Substitutions in a minibinder against a bacterial cupin protein

The target is a cupin domain-containing protein from bacteria.

Target sequence: MADSLKQEVKIERLIETSNAWDGSSLPAYPQTQPVITINKYTFPPHSVTNLHLHKIINCGVILRGTLTVVSEDGTSKSFHAGDPIVETVGTIHHGENRGDEDVVVLMFYAGDGITPLSFPADNQSK

Starting binder sequence: DESEELYEERIEELEEIYEEMIDVIFEFLDEDDPEAKEMKRKLRKIYEKYLEKIKKNPNMKKKDYNRLINEFKREYREILRKYIEENI

Predicted complex (target, then binder):
Amino acid sequence: MADSLKQEVKIERLIETSNAWDGSSLPAYPQTQPVITINKYTFPPHSVTNLHLHKIINCGVILRGTLTVVSEDGTSKSFHAGDPIVETVGTIHHGENRGDEDVVVLMFYAGDGITPLSFPADNQSK
Amino acid sequence: DESEELYEERIEELEEIYEEMIDVIFEFLDEDDPEAKEMKRKLRKIYEKYLEKIKKNPNMKKKDYNRLINEFKREYREILRKYIEENI
């Protein structure tokens, strides 16, 4: 018991892909000096983000709760605690916490230092 | 000469980076948007600050120039964080 806990690193591959959660192809990594950003998001119960899109690769893991991501065309997918998420790039979407507890998400961004991590898409009702 | 050519290349490079930053801001925001105007004003002020630093040290060592460019980009990213990314 103690030897197995102390002697070996356990590896679980959560995801390995060239595609985002909606099946779309990911773009290439930046070819210039990268700027890595890691954000921790807390979504209060019943919260909904604004519509947005990304132009850089971003991926992460759900730490708590269930996050539902909805593309502009109505396609959606839910991600539970422990699930990896590879976010769509170039597609307008939003996130929802449909549950009664906080959703906590850790997101990694493979940025170039100039491109924003996200672009607001439909705040322009104005 | 080579040192004057390098100085001119650095001035041009800073301007190109600044113009790219402006293009990124207006890729999404209307020029008439009050937040876009404020972002542009802040970015212009930052650009002028870094332009003056290059002018005051025309023979800046490469290491110091690279640090200066990285600092300029970092201040720009603070503007992005405040005005674009925190509105998600």
């Amino acid at each position: 018991m103690a030897d197995s806990l102390k002697q070996e690193v356990k590896i679980e591959r959560l995801i390995e892909t060239s595609n985002a959660w909606d099946g779309s192809s990911l773009p290439a990594y930046p070819q210039t000096q990268p700027v890595i950003t890691i954000n921790k998001y807390t979504f209060p119960p019943h919260s909904v983000t604004n519509l947005h899109l990304h132009k850089i690769i971003n991926c992460g893991v759900i730490l708590r709760g269930t996050l539902t991501v909805v593309s502009e065309d109505g396609t959606s997918k839910s991600f539970h605690a422990g699930d990896p998420i590879v976010e769509t790039v170039g597609t307008i979407h939003h996130g929802e916490n449909r549950g009664d507890e906080d959703v906590v998400v850790l997101m990694f961004y493979a940025g170039d230092g100039i491109t924003p991590l996200s672009f607001p898409a439909d705040n322009q009702s104005k | 000469d080579e040192s004057e050519e390098l100085y001119e290349e650095r001035i041009e490079e800073l301007e190109e980076i600044y113009e790219e930053m402006i293009d990124v801001i207006f890729e999404f925001l209307d020029e008439d948007d009050p937040e876009a105007k404020e972002m542009k004003r802040k970015l212009r002020k930052i650009y002028e600050k870094y332009l003056e630093k290059i002018k005051k040290n025309p023979n800046m060592k490469k290491k110091d120039y690279n640090r200066l460019i990285n600092e300029f980009k970092r201040e720009y990213r603070e503007i992005l964080r405040k005005y674009i990314e925190e509105n998600i």

All structures and outcomes here are computed, and none has been checked by experiment.

The first mutant puts tyrosine in place of Asn87, in the binder's C-terminal tail, where the backbone hydrogen-bonds to target Asn50. In predicted binding, it improves on the starting design. The pose shifts: Tyr87 packs against target Thr49 and His52, and its backbone bonds to target Tyr109 and Ser118. The broad ring probably seats the tail better against the target's loops. This mutant becomes the working design.

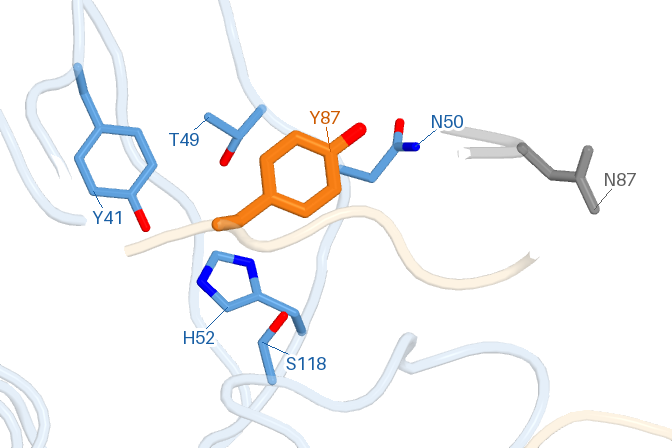
Tyrosine (orange) in place of Asn87 (gray, overlaid on the new pose), with target residues in blue, including Thr49, Asn50 and His52. Dashes in these pictures mark polar contacts in a single prediction; some don't hold up in repeat predictions, and the text doesn't count them.

Next comes lysine in place of Phe28, a first-helix residue lying against target Pro116, Phe119 and Pro120. The predicted consequence for complex formation is a loss. Lys28 keeps Pro116 and bonds to the target backbone at Ser118, but leaves Phe119 and Pro120. A charged tip seems a poor match for this nonpolar patch, and Phe28 stays.

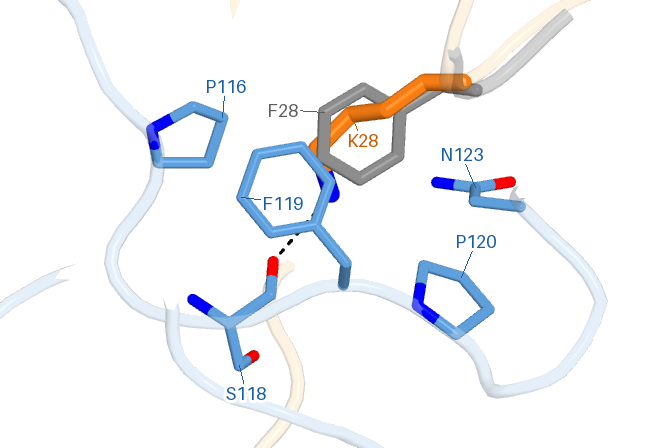
Lysine in place of Phe28, near target Pro116, Ser118, Phe119 and Pro120.

Tyrosine goes in place of Glu86, a tail residue that touches target Leu117 and bonds through its backbone to target Tyr41. The binder is expected to bind as before. Tyr86 trades those contacts for packing on target Pro116, apparently an even exchange, and is not kept.

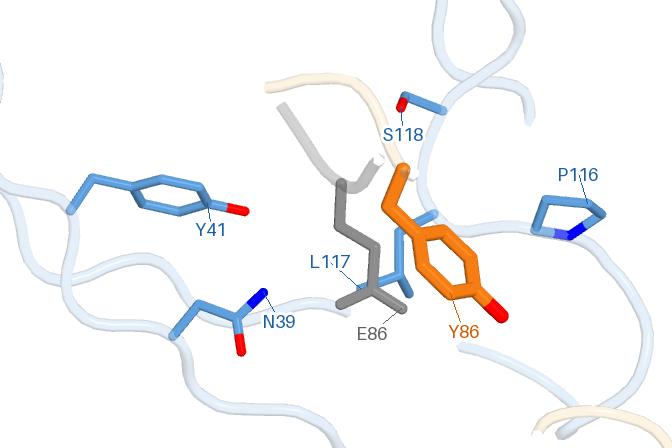
Tyrosine in place of Glu86, near target Tyr41, Pro116 and Leu117.

Phenylalanine is tried in place of both Leu29, a loop residue with no lasting target contact, and Leu80, which grazes target Ile114 and Pro116 from the third helix. The pair leaves modelled binding unchanged. Phe29 makes no steady contact, and Phe80 packs on Pro116 while binder Ile84 loses it, so one contact may simply displace another. Both leucines stay.

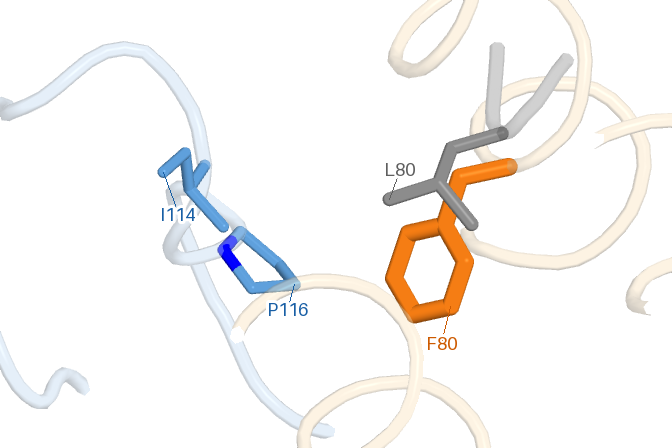
Phenylalanine in place of Leu80, beside target Ile114 and Pro116.

Leucine goes in place of Ile88, the binder's last residue, which now sits among target Tyr41, Phe43, Val105 and Met107, with a backbone bond to target His52. For predicted binding, this is a step forward. Leu88 keeps the same partners, while binder Ile84 gains target Pro120 and the Tyr87 backbone bonds to His52, though some contacts elsewhere lapse. Branching one carbon farther from the backbone may fit this hydrophobic pocket better. Leu88 joins the working design.

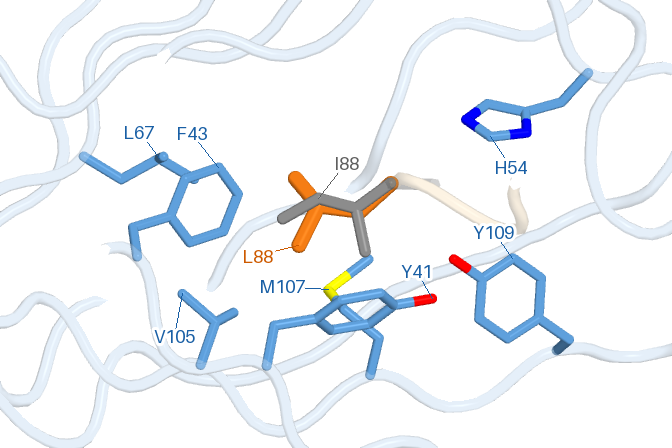
Leucine in place of Ile88, among target Tyr41, Phe43, Val105 and Met107.

The next mutant has leucine in place of Ile84, a tail residue resting on target Pro116 and Pro120, and asparagine in place of Leu88 in the pocket. The computed result is a loss of binding. The pose shifts, Leu84 has no steady partner, and Asn88 only brushes target Leu117. A polar amide plausibly cannot hold the pocket, though either substitution could contribute. Neither is kept.

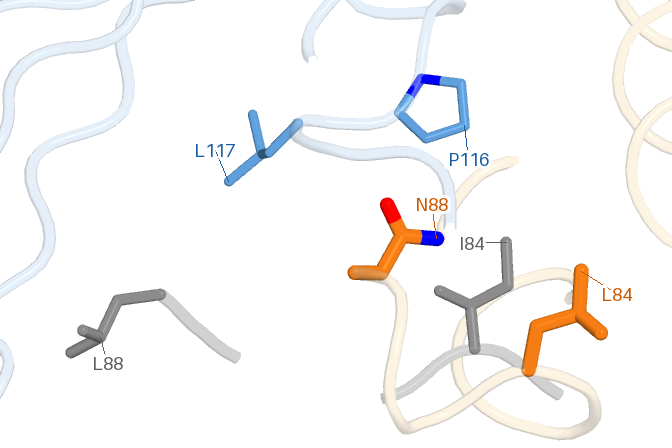
Leucine in place of Ile84 and asparagine in place of Leu88, with the old binder overlaid on the new pose, near target Pro116 and Leu117.

Leucine is tried in place of Phe28, which by now only grazes target Pro120. The binder is predicted to bind about as readily as before. Leu28 packs on target Phe119, suggesting that a nonpolar side chain serves here without being aromatic. The working design is unchanged.

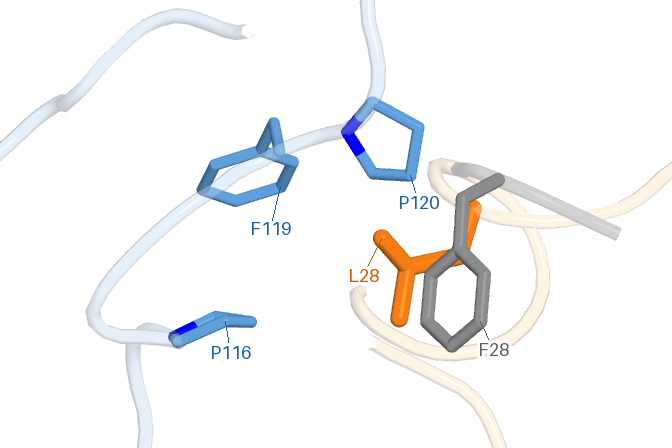
Leucine in place of Phe28, near target Pro116, Phe119 and Pro120.

Glutamate goes in place of Asp30, a loop residue in faint contact with target Lys126. This leaves predicted binding where it was. Glu30 has the same charge and no steady partner, so the original contact probably matters little. Asp30 stays.

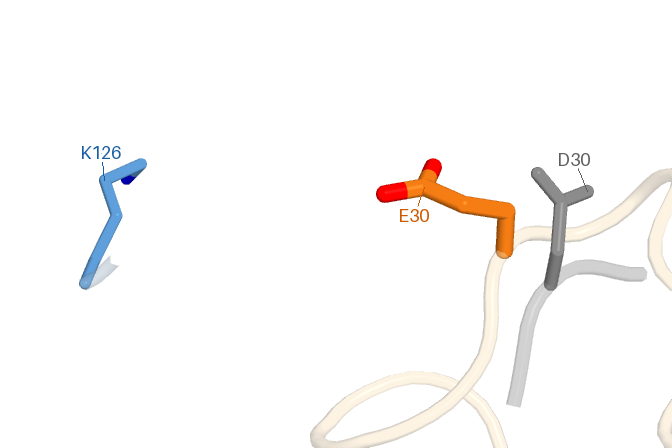
Glutamate in place of Asp30, with target Lys126.

Tyrosine goes in place of Arg77, which reaches from the third helix to pack on target Gly113 and hydrogen-bond to its backbone. In modelled binding, this is a step backward. Tyr77 instead packs on target Pro116 and bonds to the backbone of target Leu117, while binder Ile84 loses target Pro120. Arginine's long, flexible hydrogen-bond donor seems better suited to the exposed backbone at Gly113, and it stays.

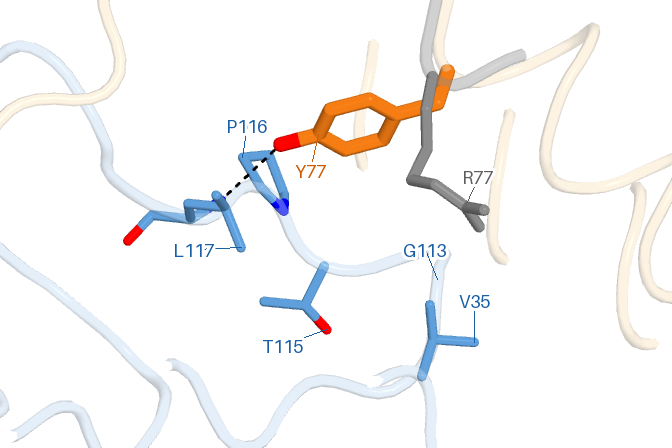
Tyrosine in place of Arg77, near target Gly113, Pro116 and Leu117.

Asparagine returns in place of Tyr87, which packs on target Thr49 and bonds through its backbone to target His52. The predicted effect on complex formation is a large loss. Asn87 makes only a backbone bond to target Ser118, and the neighboring binder residues Glu86 and Leu88 lose their backbone bonds to target Tyr41 and His52. This supports the idea that the ring positions the whole tail. Tyr87 is retained.

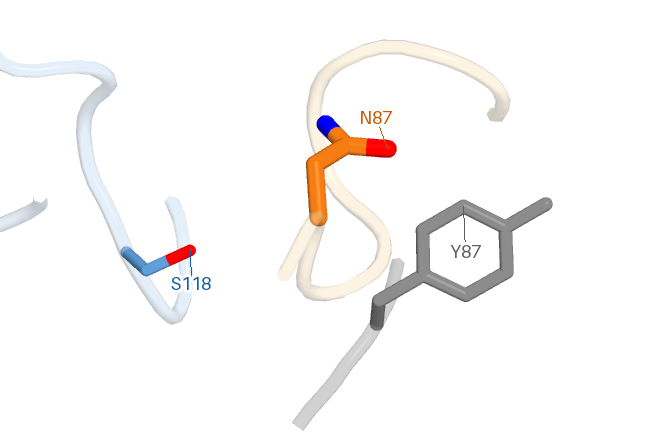
Asparagine in place of Tyr87, with the old binder overlaid on the new pose, near target Ser118.

Another mutant combines leucine in place of Phe28, still grazing target Pro120, with tryptophan in place of Tyr76, a third-helix residue that packs on target Ile114 and bonds to its backbone. The binder is now predicted to bind more readily. Leu28 packs on target Phe119, and Trp76 keeps both interactions with Ile114. Since Leu28 alone made no difference, the gain probably comes from tryptophan, by itself or together with the leucine. Its larger ring may cover Ile114 better while still donating a hydrogen bond. Both substitutions enter the working design.

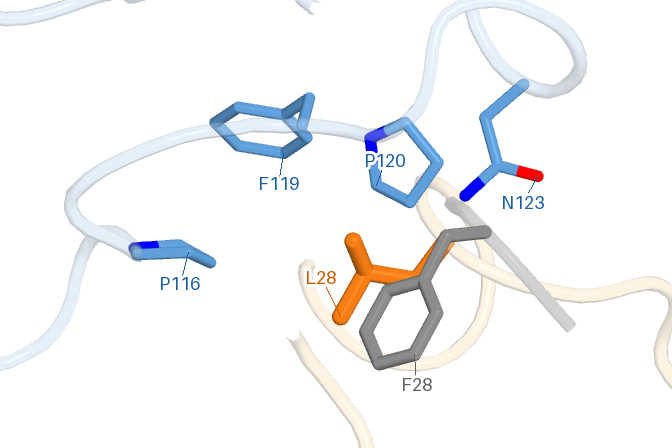
Leucine in place of Phe28, with target Pro116, Phe119, Pro120 and Asn123.

Glutamine goes in place of Glu20, which touches target Ile114 from the first helix and lies near the like-charged target Asp112, along with glutamate in place of Lys40, a second-helix residue away from the interface. Together they leave computed binding unchanged. Gln20 keeps Ile114 and removes the charge conflict, while Glu40 contacts no target residue. The repulsion may cost little, and neither substitution is kept.

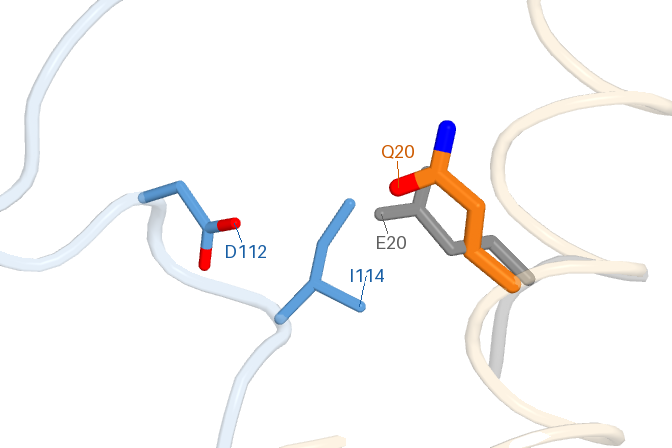
Glutamine in place of Glu20, near target Asp112 and Ile114.

Aspartate goes in place of Glu15, a first-helix residue with no steady target contact. For predicted binding, this is neither a gain nor a loss. Asp15 also stays clear of the target and has the same charge, which likely explains the result. It is set aside.

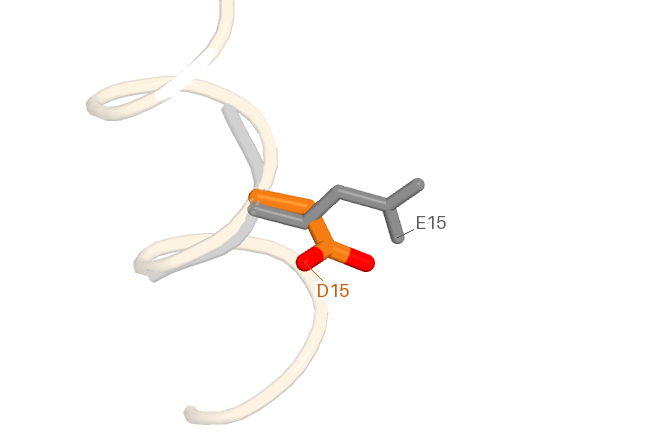
Aspartate in place of Glu15, with no target residue close enough to show.

Tryptophan in place of Phe26, a first-helix residue without a target partner, is paired with serine in place of Glu85, whose backbone bonds to target Ser118. The model shows no real difference in complex formation. Trp26 finds no partner and Ser85 only skims Ser118, suggesting that this bond is dispensable. Neither is carried forward.

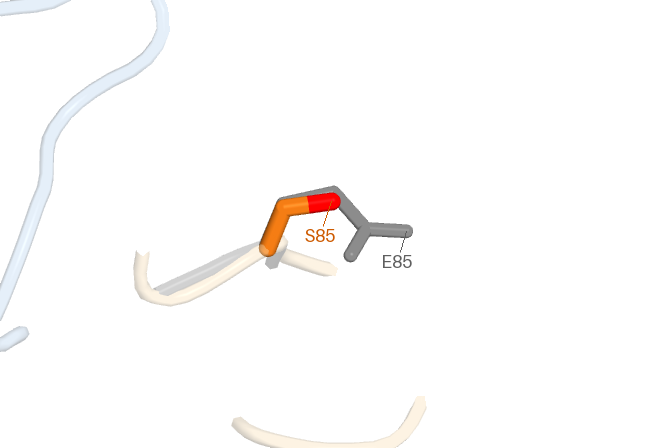
Serine in place of Glu85, with no target residue close enough to show.

Lysine goes in place of Arg74, a third-helix residue that makes no lasting contact with the target. The binder is expected to bind as it did. Lys74 preserves the charge and also lacks a partner, while the backbone bond of binder Tyr87 moves from target His52 to Tyr109, seemingly at no cost. Arg74 stays.

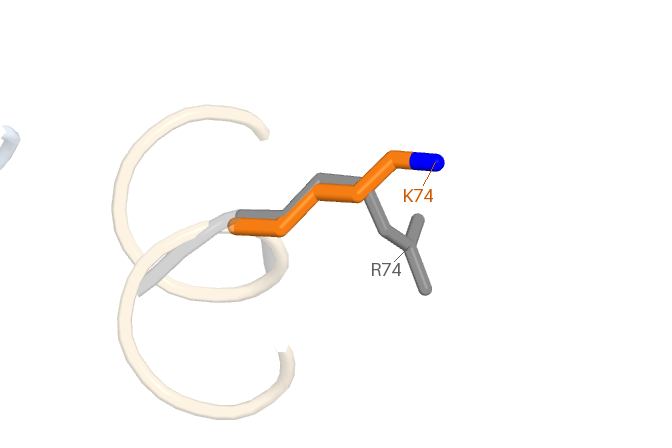
Lysine in place of Arg74, with no target residue close enough to show.

Lysine goes in place of Glu35, in the second helix and without steady target contact. This greatly weakens predicted binding. Lys35 has no target partner either, yet first-helix contacts rearrange, with binder Glu20 leaving target Ile114 and binder Val24 leaving target Pro116. The contacts do not explain how, although reversing the charge might disturb the binder's own fold. Glu35 stays.

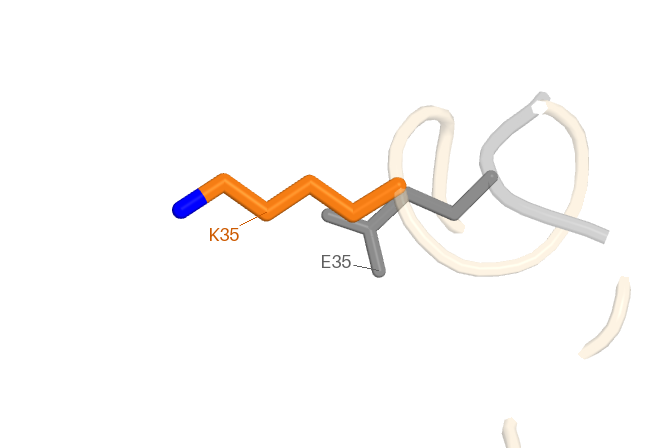
Lysine in place of Glu35, with no target residue close enough to show.

Asparagine in place of Val24, which packs on target Pro116 from the first helix, is combined with glutamine in place of Leu88, in the pocket lined by target Tyr41, Phe43, Val105 and Met107. In predicted binding, this is a long step backward. The mutant cannot be placed reliably on the target, so its contacts are unknown. Both substitutions put polar amides at nonpolar sites, a likely cause, but their effects cannot be separated. Neither is kept.

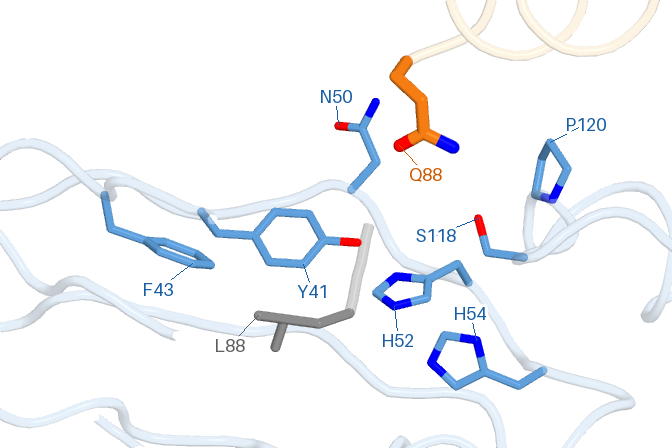
Glutamine in place of Leu88, overlaid on the working design's pose, near target Tyr41, Phe43 and His52.

The best design overall carries Leu28, Trp76, Tyr87 and Leu88. It is predicted to bind far better than the starting design, with a confidently modelled interface.

Final binder sequence: DESEELYEERIEELEEIYEEMIDVIFELLDEDDPEAKEMKRKLRKIYEKYLEKIKKNPNMKKKDYNRLINEFKREWREILRKYIEEYL

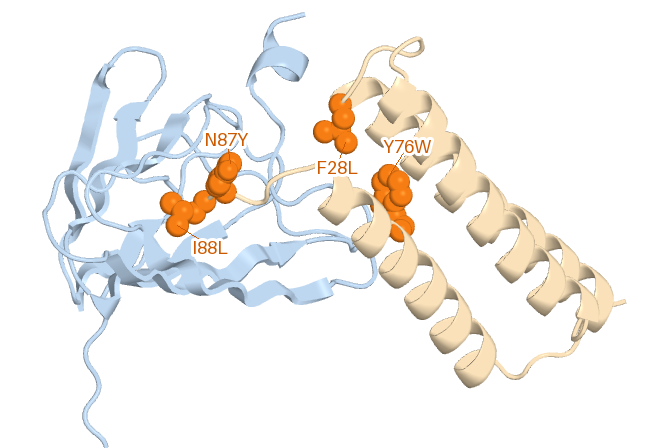
The final complex, with the target in pale blue, the binder in pale orange and the substituted side chains as orange spheres.

The predictions favor a binder that holds this target with both its tail and its helices. In the tail, they favor leucine at position 88 for the hydrophobic pocket on the target's strands, and tyrosine at 87 against target Thr49, Asn50 and His52, with the neighboring backbone free to hydrogen-bond. Along the target's loop from Gly113 to Pro120, they favor arginine at binder position 77 for the Gly113 backbone, tryptophan at 76 over Ile114 (tested only alongside Leu28), and leucine or phenylalanine at 28 near Phe119. Nonpolar binder residues Met21, Val24, Leu80 and Ile84 complete that packing, and binder Glu27 forms a salt bridge with target Lys55.

The predictions argue against lysine at binder position 28, tyrosine at 77, asparagine at 87 and, judging from paired substitutions, polar amides at 88. Conservative substitutions away from the interface bring no predicted gain, while the charge reversal at 35 warns that even a residue with no target contact can matter.